Designing a nanobody against a Haladaptatus universal stress protein

How do you grip a surface that mixes exposed charges with small, shallow nonpolar patches? The target, a universal stress protein from an unclassified Haladaptatus, presents helices and a serine-bearing loop where a binder has to cover hydrophobic side chains without leaving polar groups buried and unpaired. All structures and binding outcomes here come from computer prediction, and none has been measured experimentally.

Target sequence: MRILVAIDSSECSFTALSYALDLYEMGGVELDVVHVTDFKTDATEALVAKAREMLADAGIDTEPEVVTNLGLDTPKASVRVGQRIVELATERGADQIVVGRHGETGMLEKIILGSTSETVVKGAEIPVTVIPA

Starting nanobody: QVQLVESGGGLVQPGRSLRLSCAASGYPISNYVMAWYRQAPGKQRELVASIFGDGSAYYADSVKGRFTISRDNGKNTVYLQMNSLKPEDTAVYYCNVLGSDYWGQGTQVTVSS

Predicted starting complex, target first:
């Protein structure tokens, strides 16, 4: 089983990574950890460093991947990120996508599901696991 | 309606310490990676430190070993303990939700003889 985990600066995305690592430790799981963003920033470095530490603690030496070049087919960044996550899952032959319930912007809106996660759930043709904070 | 308010800045001599605070309102900071940035005159804003939910922290190389980020989720407040201050630490310091457009108004730190 191959699981694609998408992380961002939300705590629930790192809880999602922790959940996927628990599945990995049960056996029979391969993990692809990605951070999908329009542009790399100092925040990107911090997020990757944290994810690398979590993978290393689980005995995984694979680097988290930063994915950019999201295209311009929608003005809303969270939708672009979500669409790219779905595309990556197909390209990588993922069996499951694991994401946090809220992204970086869900903090302001009293909503059940963040815009990135909503885009992934609506667009994916494979199981999506949505992890709360 | 998210508000971040920094405080604790001031004028200090090299080698001294300051503790910055960032009071957040509108949302619990426990849901987000919190960060301190700084911007010196004529420079771009740069990440100084960030703190994750499990208490682990990321530091820029220029402050590693001298600065400590922490938070108190009960007070919805993030701290930056700045020790062994140098003139090159002179900047406006901003609290931020990492990777977002939510910024405080900043607090000035000036390290000068």
């Amino acid at each position: 089983m191959r699981i694609l985990v998408a992380i961002d600066s939300s705590e629930c995305s790192f809880t999602a990574l922790s959940y996927a690592l628990d599945l990995y430790e049960m056996g029979g799981v391969e993990l692809d950890v990605v951070h999908v963003t329009d542009f790399k920033t100092d925040a990107t470095e911090a997020l990757v460093a944290k994810a690398r530490e979590m993978l290393a603690d689980a005995g995984i030496d694979t680097e988290p991947e930063v994915v950019t070049n999201l295209g311009l087919d929608t003005p809303k960044a969270s939708v672009r990120v979500g669409q790219r996550i779905v595309e990556l899952a197909t390209e990588r032959g993922a069996d499951q996508i694991v994401v946090g319930r809220h992204g970086e912007t869900g903090m302001l809106e009293k909503i059940i599901l963040g815009s990135t996660s909503e885009t992934v759930v609506k667009g994916a043709e494979i199981p999506v696991t949505v992890i709360p904070a | 309606q998210v508000q971040l308010v920094e405080s604790g800045g001031g004028l200090v001599q090299p080698g001294r310490s300051l503790r910055l605070s960032c009071a957040a309102s509108g949302y619990p900071i426990s849901n987000y990676v919190m960060a301190w940035y700084r911007q010196a005159p004529g420079k771009q804003r740069e990440l100084v430190a960030s703190i994750f939910g499990d208490g682990s922290a990321y530091y820029a190389d220029s402050v590693k070993g001298r600065f400590t980020i922490s938070r108190d989720n009960g007070k919805n407040t993030v701290y930056l303990q700045m020790n062994s201050l140098k003139p090159e630490d002179t900047a406006v310091y901003y609290c931020n939700v990492l990777g977002s457009d939510y910024w405080g108004q900043g607090t000035q730190v000036t390290v000068s003889s």

Numbering is sequential along each chain, without an antibody scheme. In the starting model, the binder's CDR1 lies along target Ser9, Glu11, Met107 and Leu108. CDR2 meets target Phe14 and the helix running from Glu45 to Lys50, while CDR3 reaches target Ser9, Ala43 and Leu47. Every substitution is in the binder, and each mutant is built from the running best and compared with it.

1. Gly99Lys, in CDR3, performs about as well as the starting design in silico. Glycine only grazes target Ser9 and Ala43, whereas lysine extends to target His35, Ala43 and Glu104 and hydrogen-bonds to Thr37. Binder Val33 also gains target Phe14. The cost of ordering a long, flexible side chain may cancel these gains, and the starting design stays.

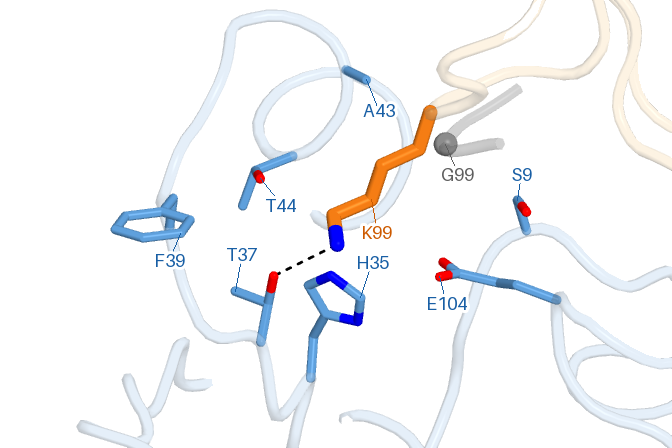
Gly99Lys near target His35, Thr37, Ala43 and Glu104, with the old side chain gray, the new one orange and target residues blue. Here and below, any dashes link polar atoms that lie close in one sampled model; some don't hold up in repeat predictions, and the text doesn't count them.

2. With Tyr32Trp in CDR1, the mutant outperforms the running best in silico. Tyrosine touches target Met107 and hydrogen-bonds to its backbone. Tryptophan gives up that bond but spreads across target Ser9, Ser10, Gly103, Glu104, Gly106 and Met107. Its broader ring plausibly suits a surface of small residues and exposed backbone. Trp32 is carried forward.

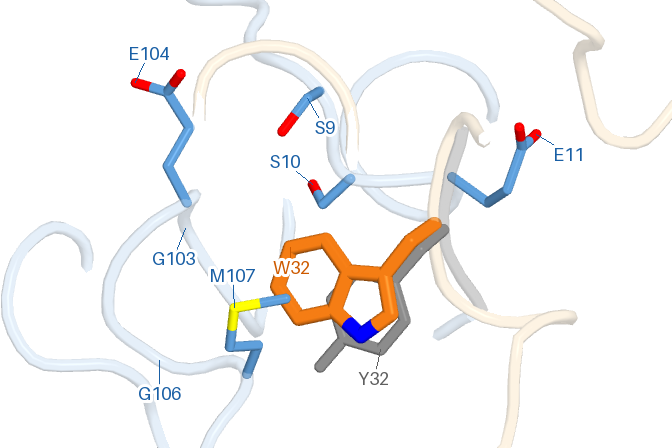
Tyr32Trp with target Ser9, Ser10, Gly103, Glu104 and Met107.

3. Ser50Asp and Tyr58Met, both in CDR2, together underperform by a wide margin in silico. Previously, Ser50 sits at the edge of target Ala46, and Tyr58 covers target Glu45, Ala46 and Ala49 while hydrogen-bonding to Glu45. The mutant cannot be placed reliably on the target. Adding an acid near an acidic helix could be responsible, as could losing the aromatic ring. Neither substitution is kept.

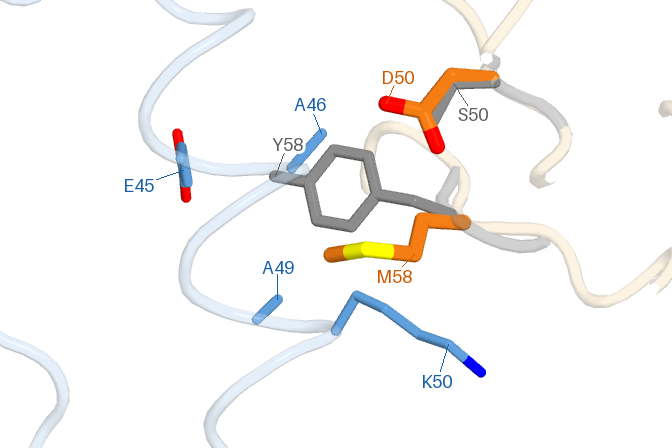
Ser50Asp and Tyr58Met, overlaid on the earlier design's pose, beside target Glu45, Ala46, Ala49 and Lys50.

4. The CDR1 pair Tyr27Leu and Asn31Asp outperforms the running best in silico. Leu27 has less contact with target Met107 than tyrosine does, and Asp31 retains the backbone-to-backbone hydrogen bond with target Glu11. These contacts do not explain the gain, and neither substitution can be credited alone. Both join Trp32 in the running best.

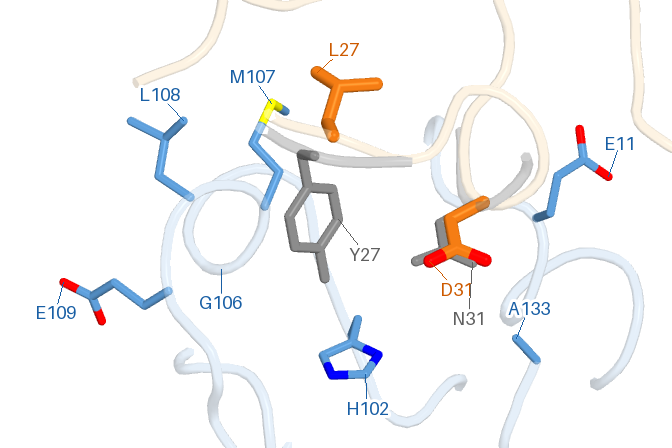
Tyr27Leu and Asn31Asp with target Glu11, Met107 and Leu108.

5. Combining Asp31His and Trp32Thr in CDR1 makes no real difference in silico. His31 trades the backbone bond to target Glu11 for contact with Met107, and Thr32 merely brushes Glu11, vacating the surface tryptophan covers. Binder Val33 loses target Ser9 but gains Glu11, while binder Leu27 picks up target Leu108. The loop seems to find a comparable alternative fit, so tryptophan is not indispensable in every context. The running best is unchanged.

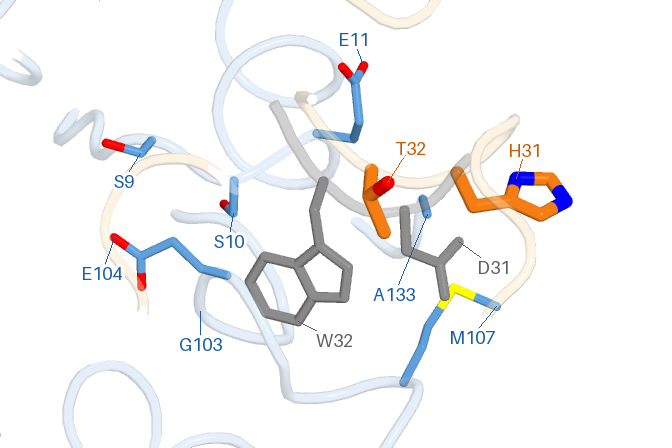
Asp31His and Trp32Thr with target Ser9, Ser10, Glu11 and Met107.

6. Trp32Phe in CDR1 plus Leu98Ile in CDR3 underperforms badly in silico. Phe32 contacts target Met107 and Leu108, abandoning Ser10, Gly103 and Glu104. Ile98 keeps its backbone bond to target Ser9 and its contact with Ala43 but no longer reaches target Leu47. Binder Val33 also loses its backbone bond to Ser9. Either the smaller ring or the altered branching could be at fault, and both are dropped.

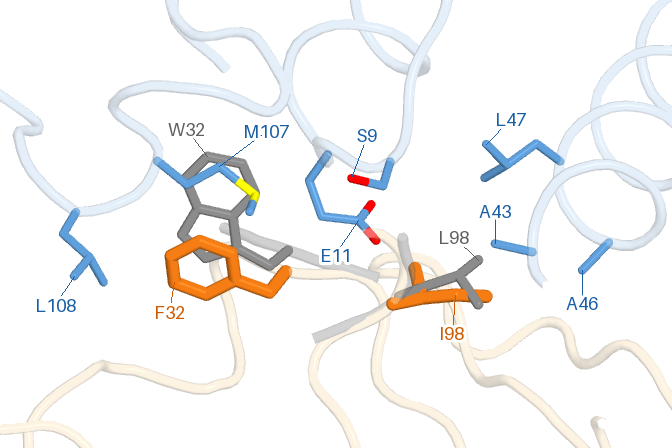
Trp32Phe and Leu98Ile with target Ser9, Ala43, Leu47, Met107 and Leu108.

7. A mutant carrying Val33Ile in CDR1 and Gly99Tyr in CDR3 heavily underperforms in silico. Ile33 gains target Phe14 but loses the backbone bond to Ser9. Tyr99, replacing a glycine with little contact, lies against target Ser9, His35, Ala43, Thr44 and Leu47 and hydrogen-bonds to His35 and Thr44. Binder Trp32 loses target Gly103. A richer set of contacts need not mean stronger predicted binding, and the pair is discarded.

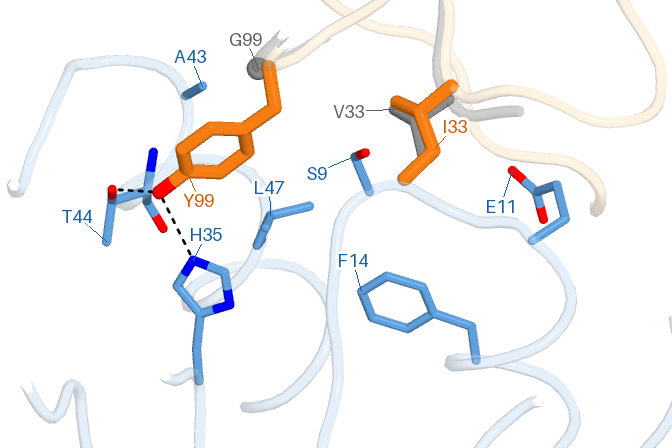
Val33Ile and Gly99Tyr with target Ser9, Phe14, His35, Thr44 and Leu47.

8. On its own, Val33Ile ties with the running best in silico. Isoleucine adds contact with target Glu11 and Phe14, but the backbone bonds from binder residues 31 and 33 disappear, as does the contact of binder Leu98 with target Leu47. The trade appears even, and valine stays. This points to Gly99Tyr, alone or in combination, as the source of the drop in mutant 7, perhaps because its ring crowds the site.

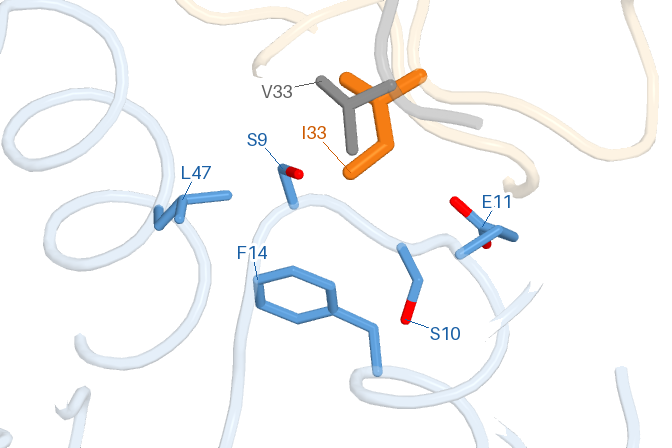
Val33Ile with target Ser9, Glu11, Phe14 and Leu47.

9. Ile51Val in CDR2 with Leu98Val in CDR3 underperforms in silico. Position 51 has no consistent target contact with either residue. Val98 keeps the backbone bond to target Ser9 and touches Ser9 and Ala43 but, like isoleucine, misses target Leu47. Insufficient reach is a reasonable explanation, though an effect of Val51 within the nanobody cannot be excluded. Neither is retained.

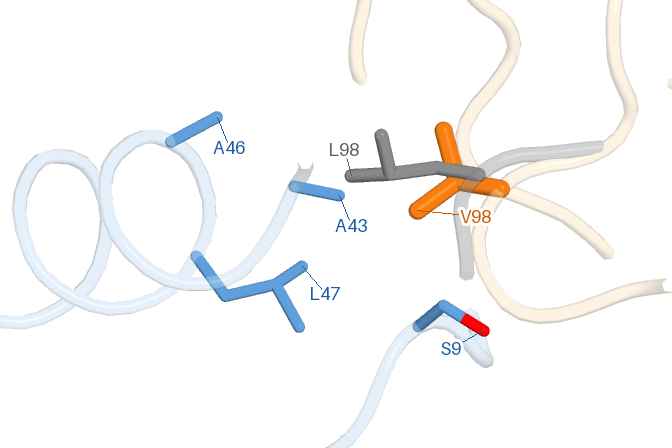
Leu98Val with target Ser9, Ala43, Ala46 and Leu47.

10. Leu98Phe alone sharply underperforms the running best in silico. Leucine nestles against target Ala43 and Leu47 while its backbone bonds to Ser9, but with phenylalanine no dependable binding arrangement emerges. Both side chains are hydrophobic, so the likely problem is the size and rigidity of the ring. Leucine stays.

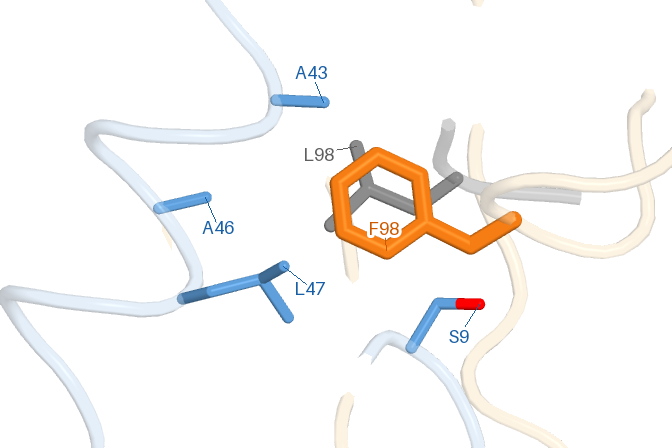
Leu98Phe with target Ser9, Ala43, Ala46 and Leu47.

11. Leu27Asn in CDR1 and Tyr102Thr in CDR3 leave performance level in silico. Leu27 skims target Met107 and Tyr102 rests against it, while neither replacement keeps a persistent contact. Binder Leu98 gains target Ala46, and binder Trp32 loses Gly103. These peripheral contacts with Met107 appear to contribute little. The running best carries on unchanged.

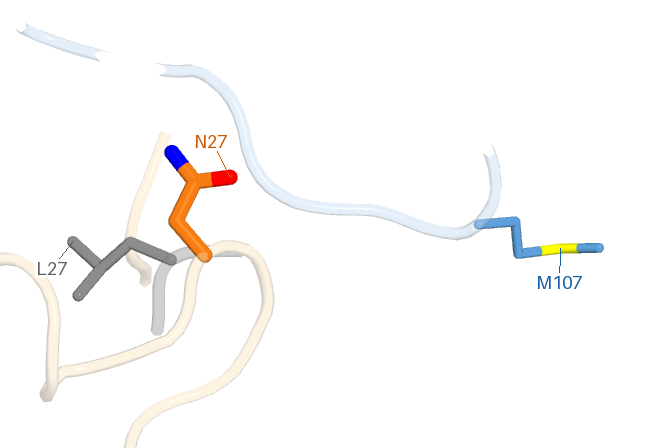
Leu27Asn near target Met107.

12. The CDR3 substitution Ser100Gly outperforms the running best in silico. Serine makes only glancing contact with target Glu104 and Met107, and glycine makes no regular contact. Elsewhere, binder Val33 gains target Phe14 and binder Leu98 gains Ala46, although binder Tyr58 loses its hydrogen bond to target Glu45. Glycine's backbone freedom may let the nanobody settle more closely onto the nonpolar patch. Gly100 is carried forward.

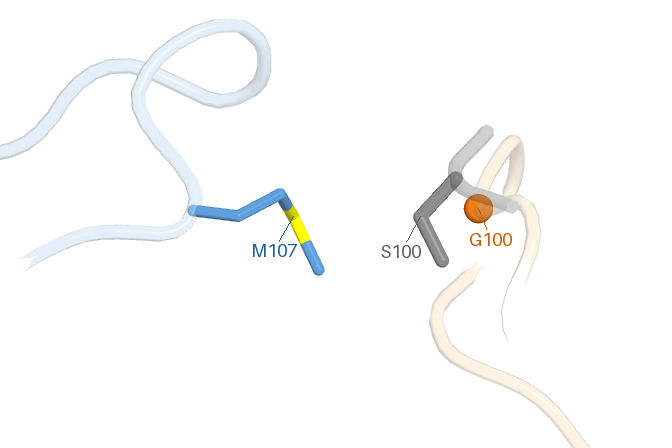
Ser100Gly near target Met107.

13. In silico, Val33Tyr in CDR1 underperforms by a long way. Tyrosine preserves the backbone bond to target Ser9 and the contacts with Ser9 and Phe14, adding target Glu11 and Leu47. However, binder Phe52 loses target Phe14 and binder Tyr58 loses Ala49. The bulky ring probably displaces CDR2 from its own contacts, so valine remains.

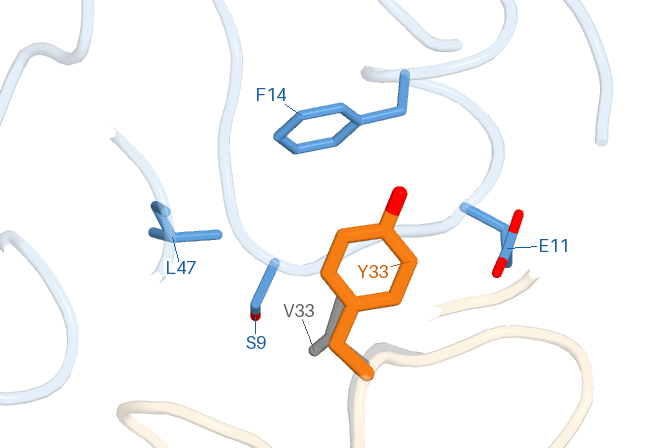
Val33Tyr with target Ser9, Glu11, Phe14 and Leu47.

14. Ser50Val in CDR2 matches the running best in silico. Both side chains only skim target Ala46. The binder's framework Leu47 loses its backbone bond to target Asp42, and binder Leu98 loses Ala46, without an evident penalty. Position 50 seems to tolerate a small nonpolar residue without profiting from it, and serine is kept.

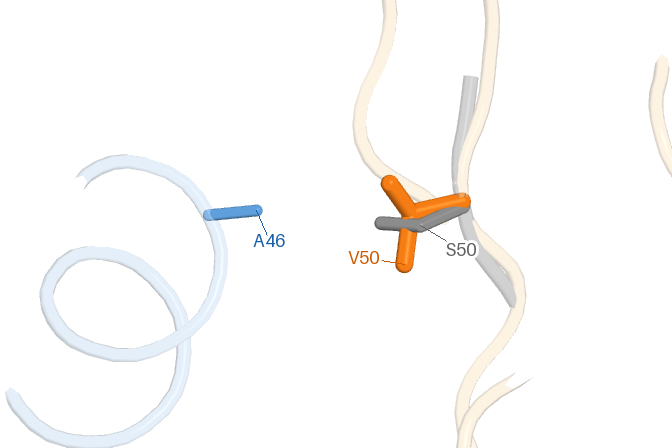
Ser50Val beside target Ala46.

15. With Leu27His in CDR1, the design underperforms in silico. Leucine by now has no sustained target contact, and histidine only approaches target Gly103, Glu104 and Thr105. Such faint contacts do not account for the decline, especially as polar asparagine is tolerated in mutant 11. Leu27 stays.

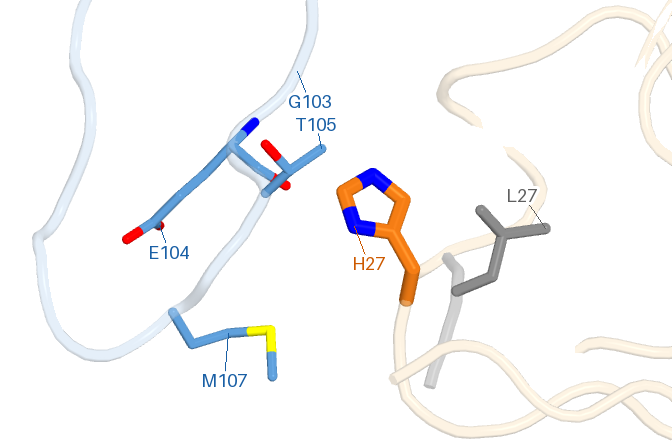
Leu27His near target Gly103, Glu104 and Thr105.

16. Val33Ile, now on the Gly100 background, underperforms in silico. Isoleucine and valine make the same backbone bond to target Ser9 and both touch Ser9 and Phe14, so the contacts offer no explanation. Since valine already reaches Phe14 here, the extra carbon may bring only crowding. A substitution that is neutral in mutant 8 can thus cost something in another background. It is not kept.

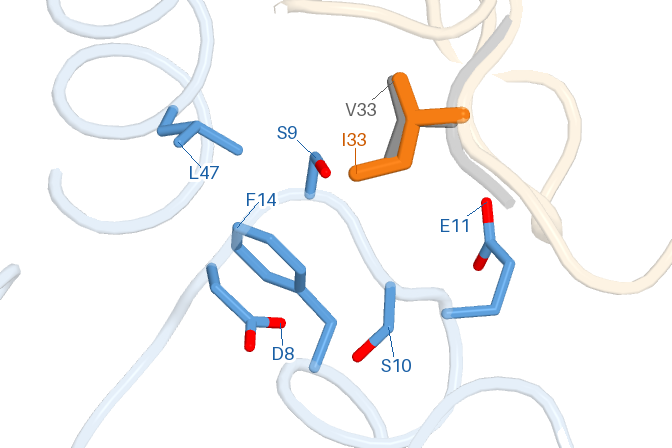
Val33Ile with target Ser9, Glu11, Phe14 and Leu47.

17. Leu98Tyr in CDR3 underperforms severely in silico. Leucine now contacts target Ala43, Ala46 and Leu47 and bonds to Ser9 through its backbone, whereas the tyrosine mutant yields no trustworthy complex. As with phenylalanine, an aromatic ring seems a poor fit for this space, and leucine is retained.

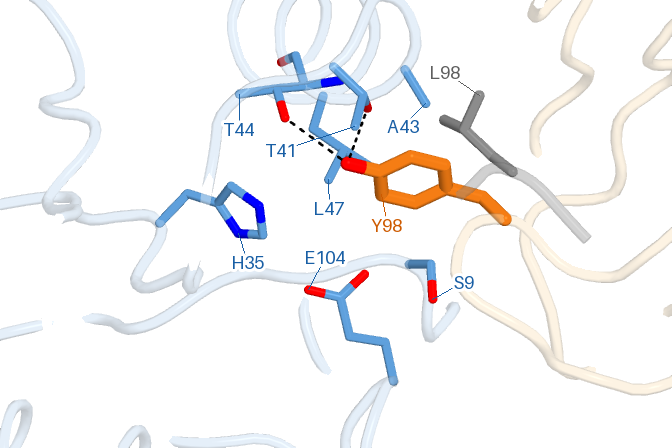
Leu98Tyr with target Ser9, His35, Ala43, Thr44 and Leu47.

18. Leu98Gly also falls far short in silico, underperforming the running best. Removing the side chain takes away the group that covers target Ala43, Ala46 and Leu47, and the binder's placement becomes uncertain. Glycine could in principle still make the backbone bond to target Ser9, which suggests that this bond alone is insufficient. Leucine stays.

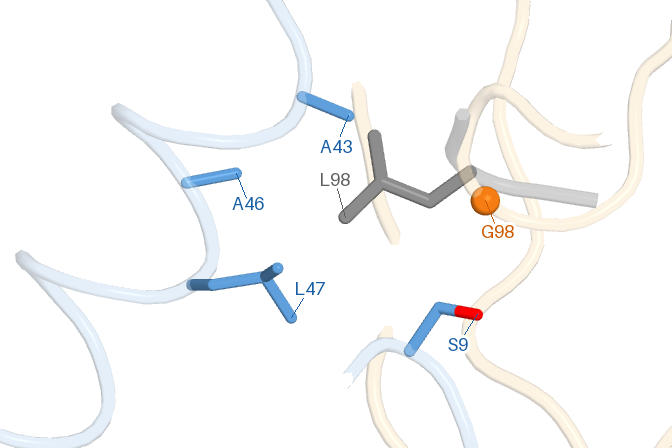
Leu98Gly with target Ser9, Ala43, Ala46 and Leu47.

The overall best is mutant 12, carrying Tyr27Leu, Asn31Asp, Tyr32Trp and Ser100Gly. It far outperforms the starting design in silico, and its interface is predicted with confidence.

Final nanobody: QVQLVESGGGLVQPGRSLRLSCAASGLPISDWVMAWYRQAPGKQRELVASIFGDGSAYYADSVKGRFTISRDNGKNTVYLQMNSLKPEDTAVYYCNVLGGDYWGQGTQVTVSS

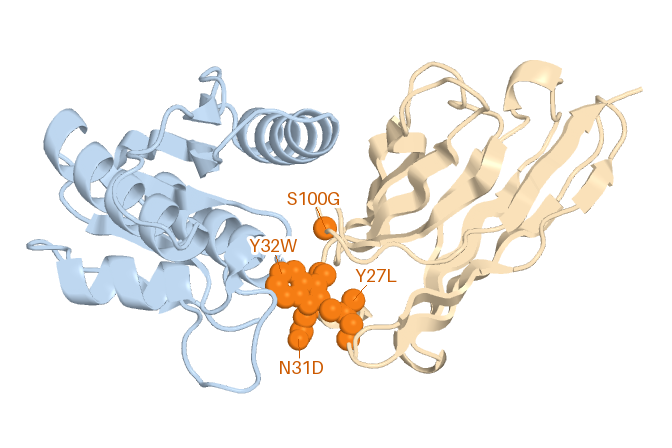
The final complex, with the target pale blue, the binder pale orange and side chains that differ from the start shown as orange spheres.

So what does this target want? The predictions favor a closely fitted aliphatic center. Binder Leu98 covers target Ala43, Ala46 and Leu47, and every mutant that replaces it fares worse, including the single changes to aromatics or glycine. Binder Val33 suits the space beside target Ser9 and Phe14, where isoleucine is neutral at best and tyrosine is costly. Next door, the broad ring of Trp32 over target Ser9 and Ser10 is preferred to tyrosine.

Around this center, the modelled interface uses backbone hydrogen bonds from binder Val33 and Leu98 to target Ser9, from binder Asp31 and Gly53 to target Glu11, and from binder Leu47 to target Asp42. In CDR2, Phe52 covers target Phe14 and Lys50, and Tyr58 lies over Ala46 and Ala49. Binder Asp54 forms a salt bridge and Ser56 a hydrogen bond with target Lys50. These CDR2 side chains are never varied alone, so the case for them rests mainly on the structure.

The predictions also favor glycine at binder position 100, probably for loop freedom. They argue against aromatic bulk at 33, 98 and probably 99, against histidine at 27, and against combining Asp50 with Met58. Extra contacts are a poor guide on this surface, particularly when the side chain making them costs its neighbors their own.